Student: The target is R-spondin-2: EVVPHNCTLVSVSVGWLDYCSSCVRCSGDNGCSTCQKKLFLLIWREGIRQYGACVHSCPPGYFGVRGQEVNRCTKCKTSYCETCFSKDFCMRCKEGFYLFKGKCLISCPEGTAPDQQQRECFEEWGVSLWSEWSRCSRKRQTCGYKWGTESRTRQVMKAPVEEKLPCPVLTESRKCRMKKRCPG

The starting minibinder is: SEDDKLYRKFMKMVRRFLKSGDEDIIREFYQEVGGESLDYEEFKKQFKEYVKRYKKYRKRMGLDDDDDDN

Modelled complex:
Amino acid sequence: EVVPHNCTLVSVSVGWLDYCSSCVRCSGDNGCSTCQKKLFLLIWREGIRQYGACVHSCPPGYFGVRGQEVNRCTKCKTSYCETCFSKDFCMRCKEGFYLFKGKCLISCPEGTAPDQQQRECFEEWGVSLWSEWSRCSRKRQTCGYKWGTESRTRQVMKAPVEEKLPCPVLTESRKCRMKKRCPG
Amino acid sequence: SEDDKLYRKFMKMVRRFLKSGDEDIIREFYQEVGGESLDYEEFKKQFKEYVKRYKKYRKRMGLDDDDDDN
């Protein structure tokens, strides 16, 4: 009987050949089990079947792990993580979540503020812009001395909650030239 | 905890890189995270992306003036 090399060519494999691209060991039922050296094996399930494919870069929620025999995409363990350095340390959260100390949170802890653009809770010092410099003065006078002092201030807008970082500089002073003679 | 230690190391390297632009800082941190397993070029890309976001945040909050005061 001439069954069927024709099954082997056309019907079996159009979708499965895509899974076999750059693959060293591939099957029709499960796709790739071993990728070429520089690629990462991505494994997933659809229903009761496990599939593999080879990718140049792991999809969101996974990170690449280089092994001695097989490089693999491994899931980030941190919930709601889009990109991680390791299974436990997230670098960027999925939309709607905020990064805090390598984890992804729905809302930011006390003493931090969410930044929607960066998707992160920041706990660094937030400070205002500097005020204008004061009038140059010495001993409460703006004249009568050659040199005086001018100062400017800024305010803390946001303080870190958990770290005892040095306070930012909030007042700055410098020497300035005064009118030596007071006008009459 | 170990998470706090890693975060502090990470932010130290971010601040150092923000000041200097020295890519050796990225490699130093990569090695501390268990770098033999991770793809370095992707790690470096993601680290630089984070620094870019952090710099934007610092500017918006008025924290980006380190060359004047310190």

All structures and binding effects here are computational predictions, with no experimental measurements behind them.

Are the binder mutations Y7→L and L38→V harmful or helpful?

Tutor: Very harmful, the predictions suggest. In the starting design, our first template, Y7 in helix 1 rests against target F89 and K101, while loop residue L38 lies against target F63 and F85. Both replacements are smaller and may leave gaps, but the variant has no reliable placement in which to check.

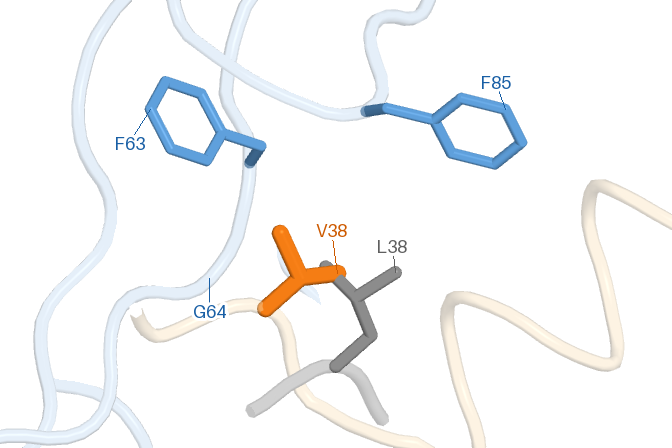
L38→V beside target F63, G64 and F85, with the old side chain gray, the new one orange and target residues blue. Dashes in these pictures mark polar contacts in a single prediction; the description keeps to bonds found in a majority of the models.

Student: Are L6→Y, E36→L and L63→V tolerated without loss of affinity?

Tutor: No, predicted affinity falls sharply, and the binding arrangement becomes uncertain. In the template, L6 in helix 1 contacts target F89. In the loops, E36 grazes target R66 and L63 meets target G126. Tyrosine might crowd F89, but the three effects cannot be separated.

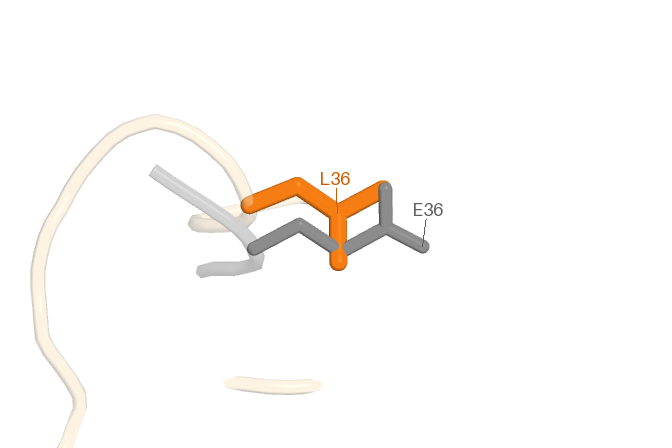
E36→L, with no target residue close enough to draw.

Student: Would F10→Y, F29→I and D65→N strengthen the binder's grip?

Tutor: No, the modelled grip weakens. Y10 in helix 1 keeps the contacts with target F85, F89 and M91, but I29 in helix 2 loses the one F29 made with F85. Loop position 65 has no lasting contact either way. The binder shifts, and its R60 gains a hydrogen bond to target Q117. Poorer coverage of the hydrophobic F85 is a plausible cost.

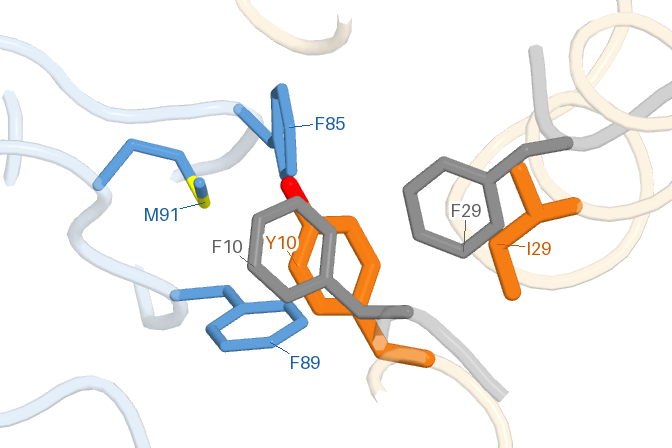
F10→Y and F29→I with target F85, F89 and M91.

Student: Does the variant with F43→R, Q46→K and F47→L weaken or strengthen the association?

Tutor: It is predicted to weaken it greatly, leaving no dependable docking. All three sit in helix 3. In the template, F43 leans on target F85 and Q46 on target T83, while F47 has no stable contact. A charged arginine is probably a poor substitute for a ring in that oily patch.

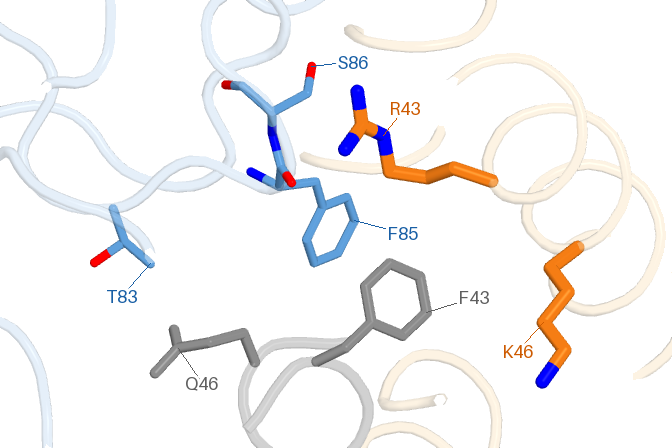
F43→R and Q46→K overlaid on the template's pose, with target T83, F85 and S86.

Student: How would binding shift if the binder took on Y54→L and M61→K?

Tutor: It would probably strengthen, so this variant becomes the template. Both lie in helix 3. L54 keeps tyrosine's contact with target F122 and adds target L165, a good hydrophobic match. Position 61 goes from brushing target G126 to brushing D115.

The binder also repositions: its M11 reaches L165, and its R15 meets target P166 and hydrogen-bonds to the backbone of K164. These gains may outweigh losing the salt bridge from binder D4 to target K101 and the packing of binder R53 against target Q118.

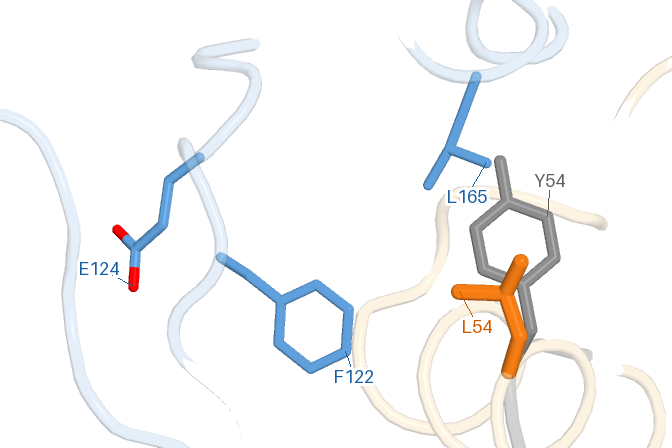
Y54→L with target F122, E124 and L165.

Student: Are Y7→E, F43→N and R53→M harmful or helpful?

Tutor: Severely harmful, apparently, with no convincing complex predicted. In the template, Y7 contacts target F89, K101 and K164, and F43 covers F85. R53 in helix 3 lies against target R92, despite their like charges, and hydrogen-bonds to the backbone of target M91. Removing both rings and arginine's hydrogen-bonding tip likely strips away several supports at once.

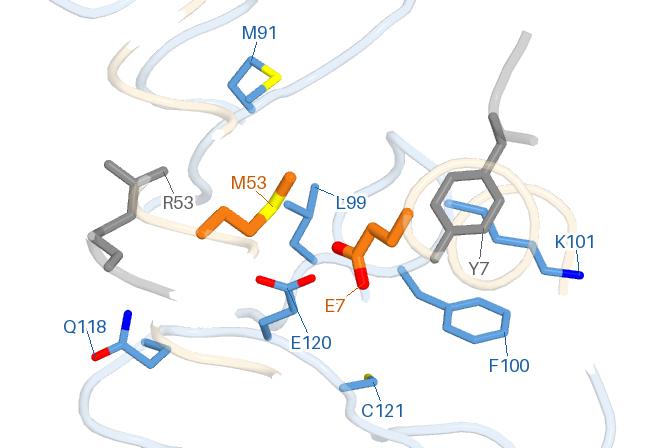
R53→M and Y7→E overlaid on the template's pose, with target residues including M91, K101 and Q118.

Student: Can the binder take Y7→Q, F29→L and F47→W without losing affinity?

Tutor: No, the computed loss is large. Q7 still touches target K101 and hydrogen-bonds to its backbone, but gives up F89 and K164. F29 and F47 both contact target F85 in this template, and neither replacement holds on to it. Binder V33 picks up F85 and R53 gains a salt bridge to target E120, seemingly too little to replace the aromatic packing.

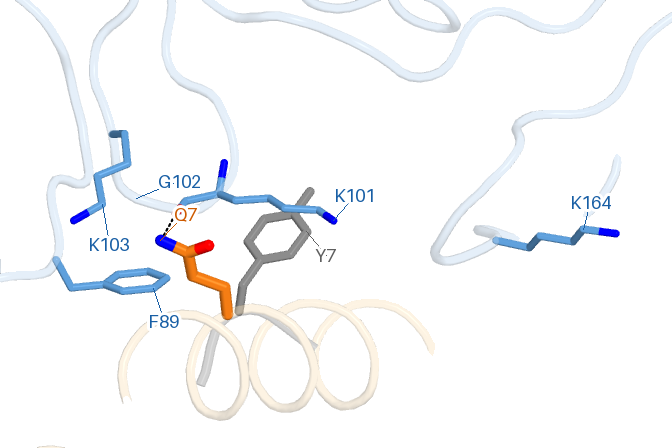
Y7→Q with target F89, K101, G102, K103 and K164.

Student: Would R15→Y, F47→H and R53→H tighten the grip?

Tutor: No, the predicted grip is far weaker, and the binder's position is unresolved. In the template, R15 in helix 1 runs along the target's K164 to P166 loop, F47 meets F85, and R53 bonds to the M91 backbone. Histidine is more polar than phenylalanine and shorter than arginine, so it may fill neither role.

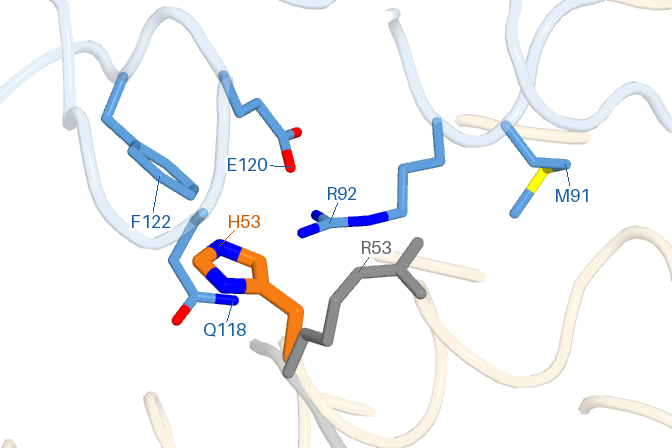
R53→H overlaid on the template's pose, with target M91, R92, Q118, E120 and F122.

Student: Do Y7→W, Q46→H and E49→D weaken or strengthen the association?

Tutor: They strengthen it in the model, and all three enter the template. W7 keeps target F89 and K101, lets go of K164, and adds L99 and G102. H46 keeps target T83 and adds F85. Position 49 in helix 3 makes no consistent contact before or after.

Binder D4 regains its salt bridge to K101 and binder L63 reaches target P166, while M11 and R15 lose their recently gained contacts. The new rings plausibly cover the hydrophobic surface better, though neither is tested alone.

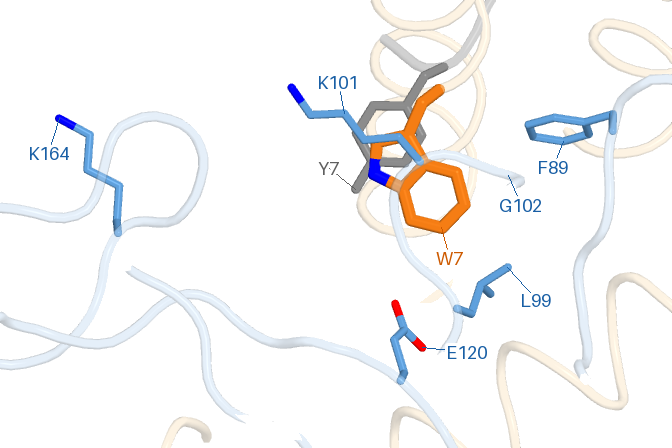
Y7→W with target residues including F89, L99, K101 and G102.

Student: What would happen to binding with W7→Y, L18→I and H46→G?

Tutor: It would likely weaken. Y7 touches target K101 and K164 but loses F89, L99 and G102. G46 gives up T83 and F85, only skimming M91, and glycine also tends to destabilize helices. Position 18 in helix 1 has no steady partner either way. This fits the idea that W7, H46 or both are useful.

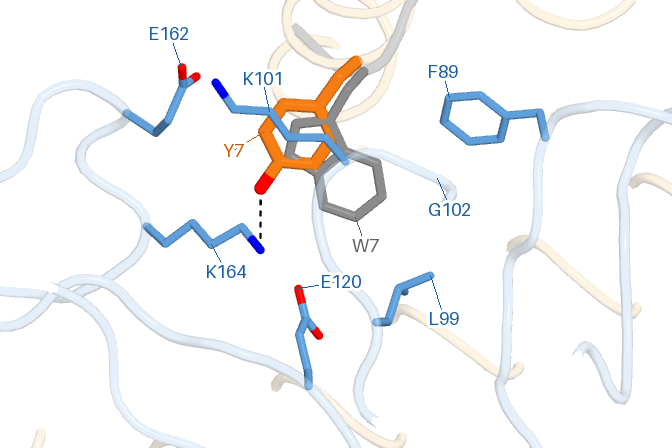
W7→Y with target residues including F89, L99, K101 and K164.

Student: Do Y50→K and R58→F hurt or help?

Tutor: They hurt, according to the prediction. In helix 3, Y50 lies against target E120 and hydrogen-bonds to it, whereas K50 forms a salt bridge. F58 trades arginine's salt bridge with target E163 for packing on P166. Binder R15 and G62 gain hydrogen bonds, but R53 loses its bond to the M91 backbone. Charge pairing may not make up for tyrosine's shape.

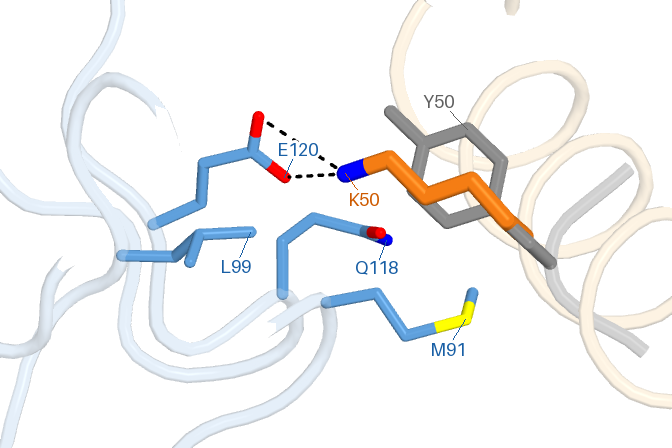
Y50→K with target M91, L99, Q118 and E120.

Student: Are D39→E and E42→S tolerated?

Tutor: Yes, with predicted affinity about unchanged, so the template stays. At loop position 39, either acid touches target F40 and forms a salt bridge with R66. E42 in helix 3 only grazes target S57, so serine probably sacrifices little. Binder R15 loses a salt bridge to target E163 without evident cost.

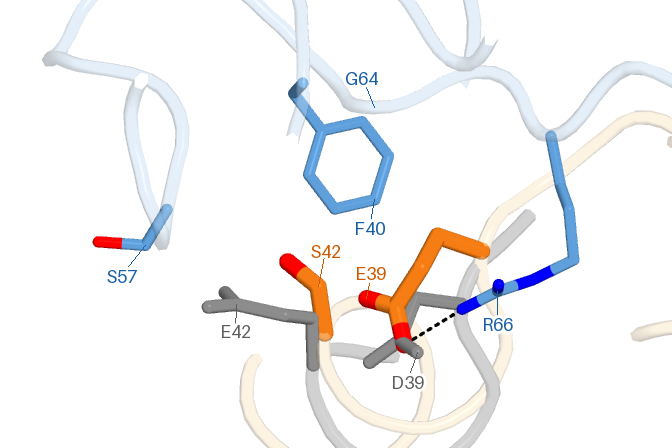
D39→E and E42→S with target F40, S57, G64 and R66.

Student: Would S37→K, E42→Q and R58→Y give a firmer hold?

Tutor: Yes, computed binding strengthens, making this the template. Loop residue K37 keeps serine's backbone hydrogen bond with target R66. Q42 settles against target S57 and C58 and hydrogen-bonds to the C58 backbone; its amide can donate a hydrogen bond, unlike charged glutamate. Y58 exchanges the E163 salt bridge for packing on P166.

Elsewhere, binder D39 gains a backbone hydrogen bond with target G64 and binder K61 pairs with target E124, while R15 loses its bridge to E163. Since F58 also reached P166, the earlier setback may owe more to Y50→K, though that remains an inference.

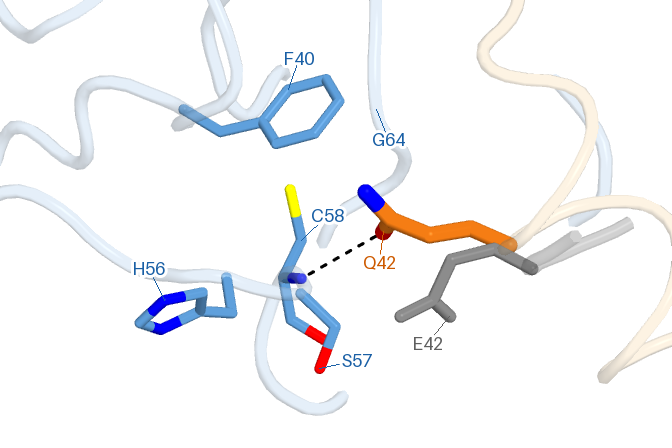
E42→Q with target F40, H56, S57, C58 and G64.

Student: Do D3→N and K19→R weaken or strengthen the association?

Tutor: Neither, in the model, and the template is kept. In helix 1, position 3 swaps a salt bridge with target K103 for a hydrogen bond to the K101 backbone, perhaps an even trade. Position 19 has no persistent contact with either side chain. Binder F29 also loses touch with target F89.

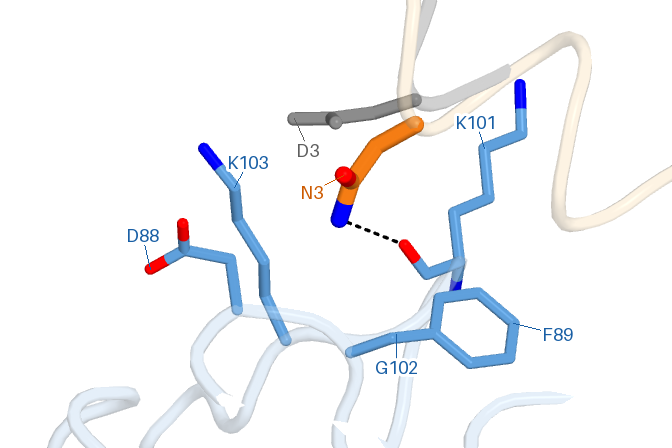
D3→N with target D88, F89, K101, G102 and K103.

Student: How would binding shift with E32→Y and L63→I?

Tutor: It would probably not shift much, so neither is kept. Position 32 in helix 2 finds no regular partner either way. L63 contacts target P166 and P168, while I63 contacts K164, L165 and P166. Either hydrophobic side chain seems to suit this loop.

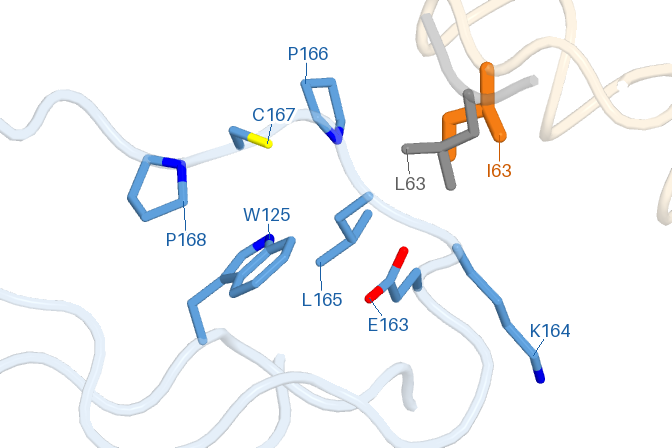
L63→I with target residues including K164, L165, P166 and P168.

Student: Which design is best overall?

Tutor: The one carrying Y7→W, S37→K, E42→Q, Q46→H, E49→D, Y54→L, R58→Y and M61→K, which is predicted to bind far better than the start. Its sequence is: SEDDKLWRKFMKMVRRFLKSGDEDIIREFYQEVGGEKLDYEQFKKHFKDYVKRLKKYYKRKGLDDDDDDN

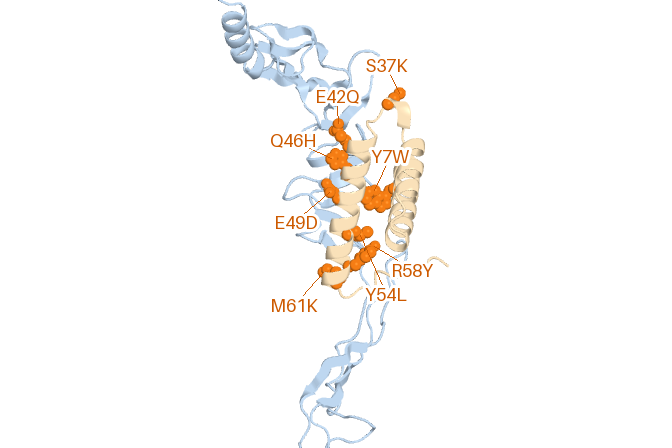
The whole final complex, target pale blue and binder pale orange, with side chains that differ from the start as orange spheres.

Student: What does this target want from a binder?

Tutor: The predictions favor aromatic and hydrophobic coverage of the target strands around F85 and F89. Binder F10, F29, F43, H46 and F47 gather around F85, while L6 meets F89 and W7 spans F89, L99 and K101. Binder L38 covers target F63, L54 and Y57 cover F122, and Y58 and L63 lie against P166.

They also favor well-placed polar groups: binder Y50 at target E120, R53 at the M91 backbone, Q42 at the C58 backbone, acids at 4 and 39 facing K101 and R66, and bases at 60 and 61 facing D115 and E124. Positions 3, 39 and 63 appear to accept similar side chains.

The changes to avoid are smaller or more polar replacements for the rings at 7, 10, 29, 43 and 47, and the loss of Y50 or R53. Because the mutations come in groups, each of these preferences is an inference.